# A nanobody against a Streptomyces carpaticus NUDIX hydrolase

A phenylalanine on a loop of the Streptomyces carpaticus NUDIX hydrolase is the landmark of this site: the starting nanobody gathers its N-terminus, CDR1 and CDR3 around it.

Target: MRIEGLALFQREEDVLLLDRGSQAGAERRFDLPGAVALPGELAPAASRRGVREALGLEITPGGLLGVHATSTGETTHHTFIFDGGSLQRTFDLVLGDGVLGCLWVHRDNLRVLVPAQVEWRINVAADAGAPDAGPTRYLTS

Starting nanobody: QVQLVETGGGLVQPGGSLRLSCTASGFTIRRFYGTWYRQAPGKQRELVAVISAAGNTTNYTDSVRGRFTISRDNTKNMVYLQMNSLKPEDTAVYYCNVGAPESWGQGTQVTVSS

Here is the predicted structure of the unmutated complex.
């Protein structure tokens, strides 16, 4: 089982994406900040560590906004998306080694950068963060 | 204080070309993505092209792929958009950005008209 903890930073309809630099998946390399959990590390801790390593920020991960479970043969992957909290400026961030950049992307434009299933889980998480949101969604694909 | 100034727009015939420039000041763009957006009247602003901080990776919206080329010169603190084979549907105000929505310039008008 592989666990990934991600953090959603929102500003109105914009979300913050990182370029994670993927040699194996160059055309699909943009995603929310976060990290794959280390052995013994829980998803909230992985999201906190991933944000710190990529953006130089210490966050306290907020509420769980969504979980996306996928299966690739014998391996199951769980992606946990937490509320990252407020982030109003990106000009003074210290990007970590191996992070090629970051940008704010309007939710309607996500498909320029990410595949449909990544857009889907980001938008589900963004909807869960709204003031009138229903329960946290568990997604499978 | 971050400022972004877009230049190079104008009126052009279908099939023509324009080169847009984005000059950033008060800030070094070296570690941030360069982007171009456009907004036609009555439409929402759409992302057109993205270039990585190092300039070695680009992405484009489908309607411009193969016709537009984004590039950057980090020593001059600039981002560019070469627009070829222009069509009337490319008519819009074009804006550059460097990964932060709070840093919009005035934009530059591109009009493609027969």

Every structure here is modeled, and every verdict on binding is a prediction drawn from that model, not a measurement. Numbering runs sequentially along each chain rather than by an antibody scheme, and residues are the binder's unless marked as the target's. Each design modifies the incumbent, the best so far, and is judged against it.

## CDR1 and CDR3 around target F91

Design 1 combines F27L (CDR1), V50I (CDR2), and G99Y and E102F (CDR3). F27 rests on target F91, V50 meets target L113, G99 grazes target W104, and E102 pairs with target R11. The predicted effect on binding is severely detrimental. No reliable pose emerges, perhaps because the salt bridge is removed and tyrosine crowds the glycine's place.

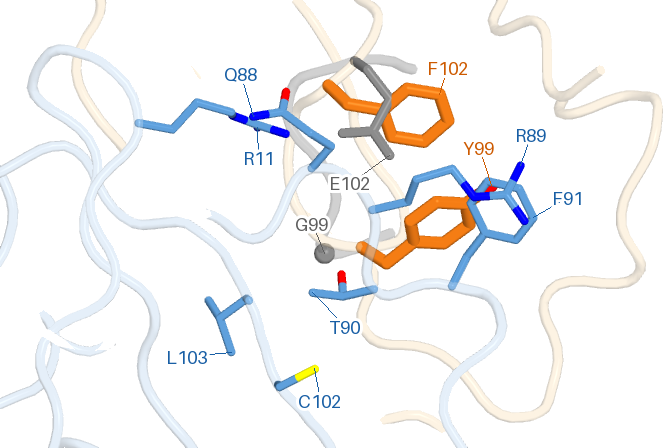
G99Y and E102F near target R11, T90 and F91, with old side chains gray, new ones orange and target residues blue. Throughout, dashed lines are the polar contacts of just the one model drawn; some don't hold up in repeat predictions, and the text doesn't count them.

Design 2 makes F32Y and Y33W in CDR1, plus G99Y and E102M. F32 lies against target T90 and F91, while Y33 hydrogen-bonds to target D19. The modeled interaction suffers greatly. The binder cannot be placed with confidence; as before, bulk at 99 and lost charge at 102 are suspects.

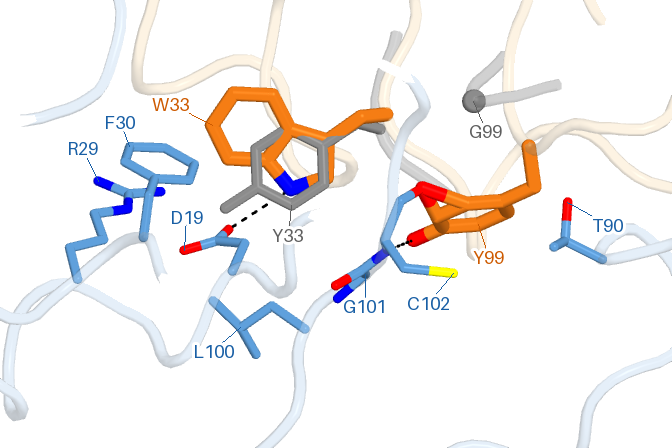
Y33W and G99Y near target D19, F30 and T90.

Design 3 tries F27L, F32L and Y33H. Both phenylalanines touch target F91, and Y33 spans target D19, F30, G101 and L103. With these installed, the nanobody is predicted to be a superior binder, and it becomes the incumbent. Both leucines reach target F91, H33 keeps the bond to target D19, and T58 and T61 gain target R29 and V112, respectively. Smaller side chains may let the binder settle differently.

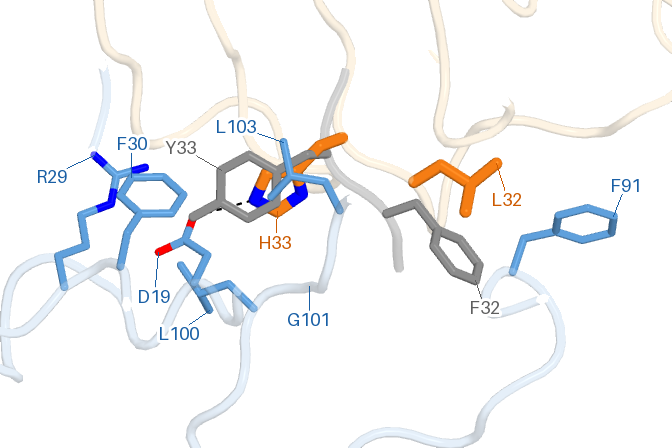
Y33H and F32L with target D19, F91 and L100.

Design 4 brings A100N and E102D to CDR3. A100 has no steady partner, and E102 forms the salt bridge to target R11. The computed effect on binding is favorable, and both changes carry forward. D102 keeps the bridge, while N100 only brushes target R11 and F91. The shorter acid may fit better, though the contacts hardly explain the gain.

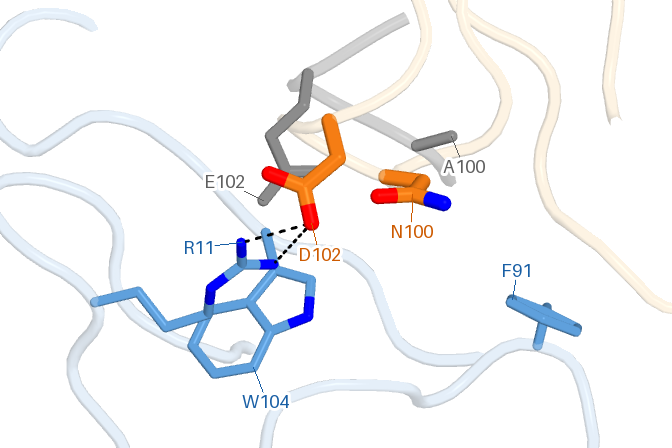
E102D and A100N with target R11, F91 and W104.

## CDR2 and the strand around target W104

Design 5 pairs N56D, at a CDR2 position without steady contacts, with P101L, where the CDR3 proline nestles against target R11, D14 and W104. The predicted interaction suffers badly. No dependable pose results, possibly because CDR3 needs proline's rigidity.

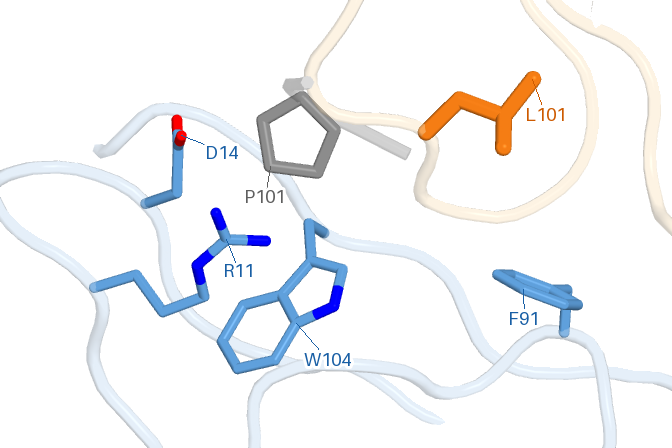
P101L, overlaid on the earlier design's pose, with target R11, D14 and W104.

Design 6 introduces L32T, A53R, N59H and G99P. L32 touches target F91, A53 skims target L100, and N59 and G99 hydrogen-bond to the backbone of target V112 and W104, respectively. The result is expected to be a far inferior binder. The pose shifts: R53 pairs with target E27 and H59 meets target V105, but D102 loses its salt bridge. Proline lacks an amide hydrogen, which may undo the backbone pairing.

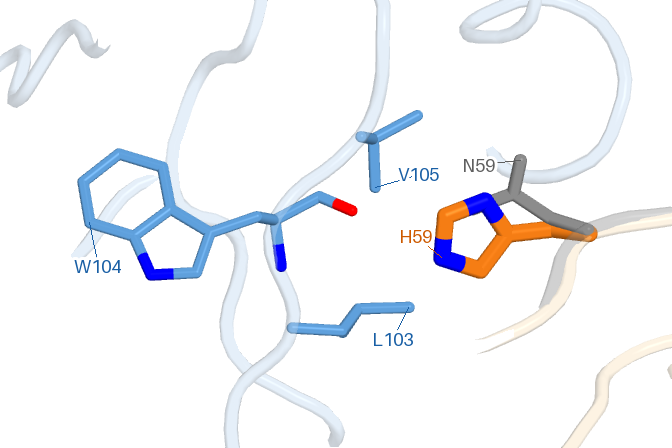
N59H beside target L103, W104 and V105, with the old binder overlaid on the new pose.

Design 7 carries H33Q, T57D, G99W and P101I. H33 bonds to target D19, T57 grazes target R29, and G99 and P101 both engage target W104. The predicted effect is strongly detrimental. No convincing pose is found, plausibly because CDR3 loses both its glycine and its proline.

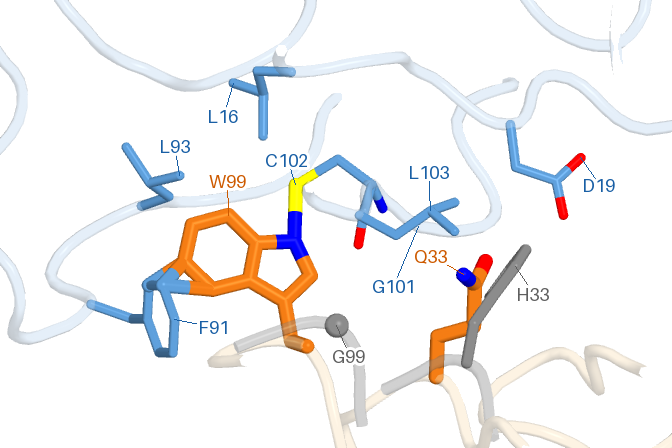
H33Q and G99W near target D19, F91 and L103.

Design 8 applies H33I, A53Y and N59W. H33 and A53 adjoin target L100, and H33 and N59 hydrogen-bond to target D19 and V112, respectively. The computed interaction suffers heavily. Placement becomes uncertain, perhaps because hydrophobic bulk displaces those polar links.

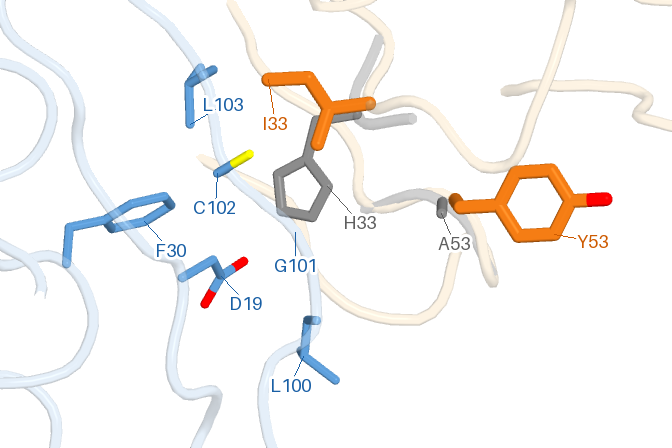
H33I and A53Y, overlaid on the earlier design's pose, with target D19, F30 and L100.

## The target F91 loop and the D19 patch

Design 9 couples T58P with N100K. T58 lightly touches target R29, as N100 does target R11 and F91. The variant is predicted to be an equivalent binder, so the incumbent stays. In a shifted pose, K100 bonds to the backbone of target L93, while L32 leaves target F91 and framework bonds to target N109 vanish. Gains and losses seem to cancel.

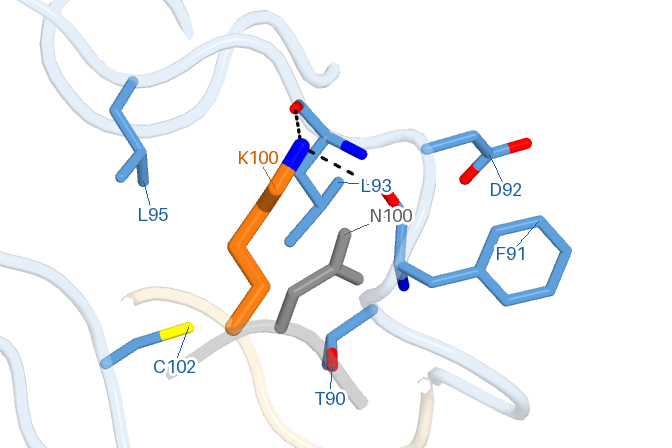
N100K beside target F91, L93 and L95, with the old binder overlaid on the new pose.

Design 10 makes L27F, L32Y, H33Y and D102E. The leucines contact target F91, H33 target D19, and D102 target R11. The modeled effect on binding is highly detrimental. Those partners all remain, and Y32 adds a bond to the backbone of target F91, but framework contacts with target N109, V112 and L113 are lost. Larger residues may tilt the binder away from that helix.

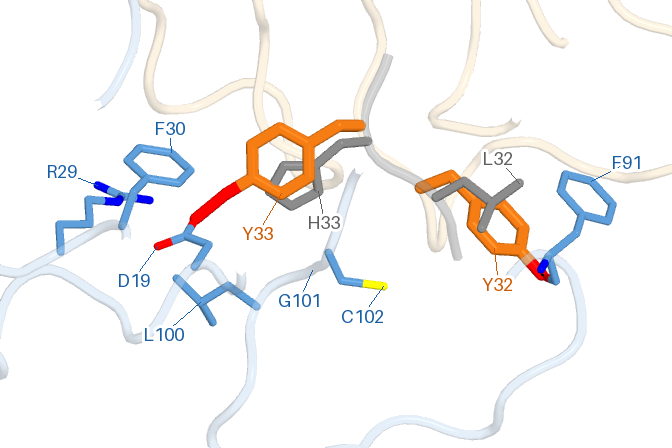
H33Y and L32Y with target D19, F30 and F91.

Design 11 combines L32Y, H33Y, N56G and N100S. L32 and, faintly, N100 meet target F91; H33 holds target D19, and N56 is free. The predicted interaction suffers. S100 gains a hydrogen bond to target T90, yet the same framework contacts disappear, suggesting that the paired tyrosines seat the binder poorly.

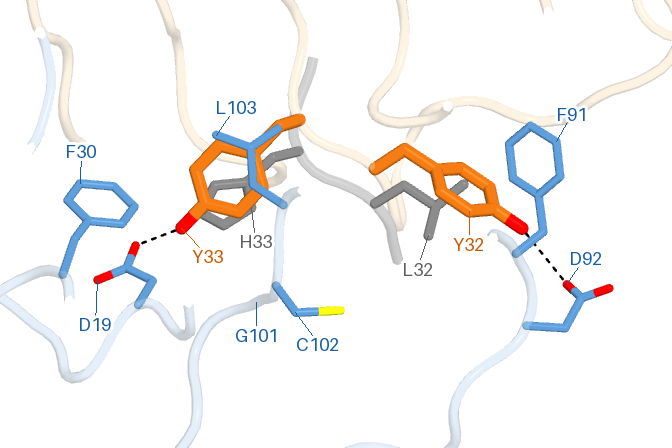
H33Y and L32Y with target D19, F91 and L103.

Design 12 tries L32G and N100L, where L32 leans on target F91 and N100 skirts it. The nanobody is expected to prove a much inferior binder. G32 has no steady contact and L100 scarcely reaches the ring, so lost hydrophobic cover is the likely cost.

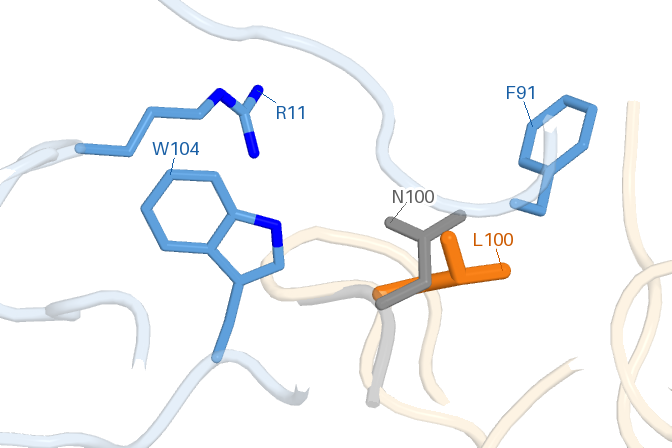
N100L with target R11, F91 and W104.

Design 13 introduces L27V, H33L, N59K and G99N. L27 sits on target F91, and the others hydrogen-bond to target D19, V112 and W104, in that order. The computed effect is sharply detrimental. N99 makes new hydrogen bonds, but V27 barely reaches target F91, and the bonds to target D19 and V112 are gone. Those losses probably outweigh the gain.

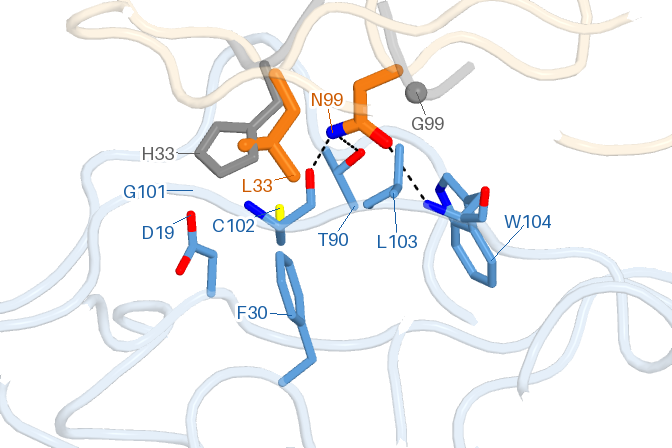
H33L and G99N with target D19, T90, C102 and W104.

## CDR2 between the target R29 loop and the helix

Design 14 pairs T57Y with N100I. T57 brushes target R29 and L100, and N100 brushes target R11 and F91. The modeled interaction suffers severely. Y57 lies against target R29 and F30, and I100 against target F91, but R45, N59 and T61 lose contacts with the target helix. Added bulk may pry that edge open.

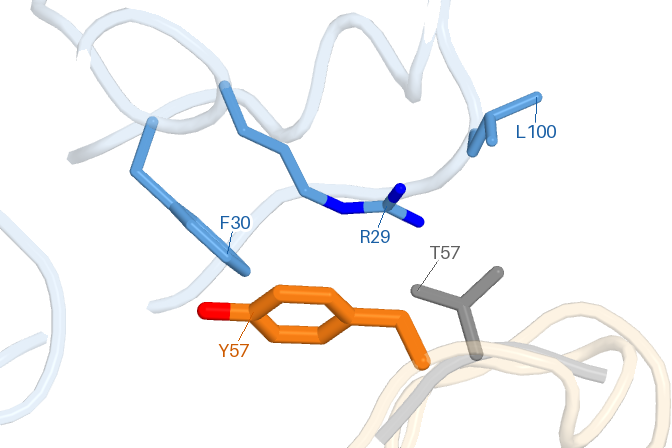
T57Y with target R29, F30 and L100.

Design 15 carries L32F, H33Y, V50S and N56D. L32 touches target F91, H33 bonds to target D19, V50 grazes target L113, and N56 has no partner. This is predicted to be a superior binder, and it replaces the incumbent. F32 covers target F91 and D92, while Y33 keeps target D19 and adds target F30, G101 and L103. N59 moves its hydrogen bond to the backbone of target R28. Broader packing may explain the gain, although some helix contacts are lost here too. S50 and D56 add no contacts, but indirect contributions remain possible.

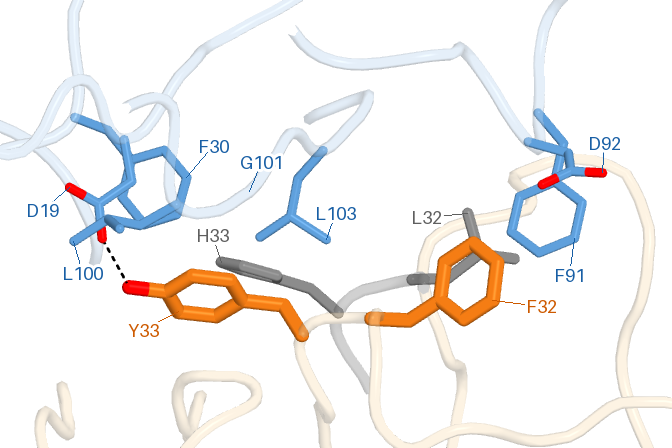
H33Y and L32F with target D19, F30, F91 and D92.

Design 16 makes F32V, N59K, V98Y and D102Q. F32 covers target F91, V98 of CDR3 just reaches it, N59 bonds to target R28, and D102 engages target R11 and T90. The predicted effect on binding is deeply detrimental. No trustworthy pose remains; glutamine cannot form the salt bridge, and lysine may be repelled by target R28.

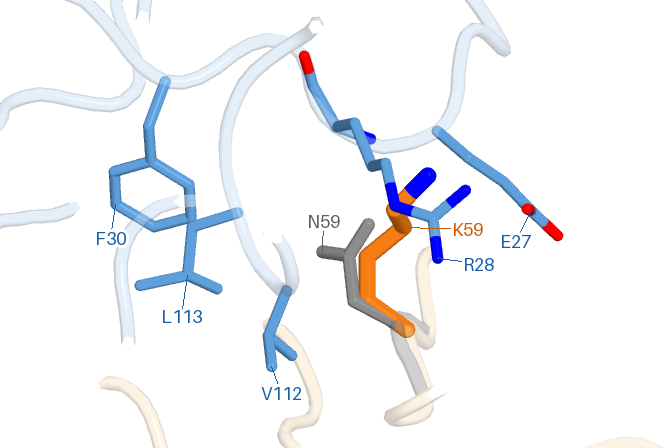
N59K, overlaid on the earlier design's pose, with target R28, V112 and L113.

## The whole interface

Design 15 is the best overall and is predicted to bind far better than the start. It retains F27L, V50S, N56D, A100N and E102D, with F32 and Y33 restored.

Final nanobody: QVQLVETGGGLVQPGGSLRLSCTASGLTIRRFYGTWYRQAPGKQRELVASISAAGDTTNYTDSVRGRFTISRDNTKNMVYLQMNSLKPEDTAVYYCNVGNPDSWGQGTQVTVSS

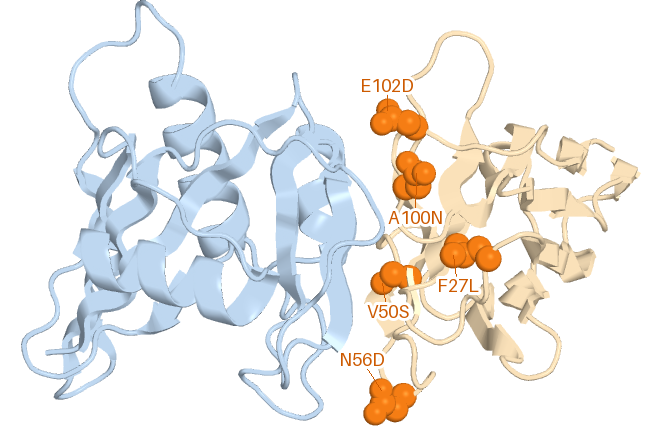
The final complex, with the target pale blue, the binder pale orange and side chains that differ from the start as orange spheres.

No change is tested alone, so preferences at single positions are inferences. The predictions favor hydrophobic cover for target F91, with leucine at binder position 27 and phenylalanine or leucine at 32. They favor tyrosine or histidine at 33 to hydrogen-bond with target D19, an acid at 102, probably aspartate, for target R11, and asparagine at 59 to reach the target backbone. G99 and P101 appear worth keeping against target W104.

The predictions disfavor designs that replace that glycine or proline, neutralize position 102, or put tyrosine or a small residue at 32. Extra local contacts are a poor guide by themselves, so any added bulk should be weighed against the framework's seat on the target helix at N109, V112 and L113.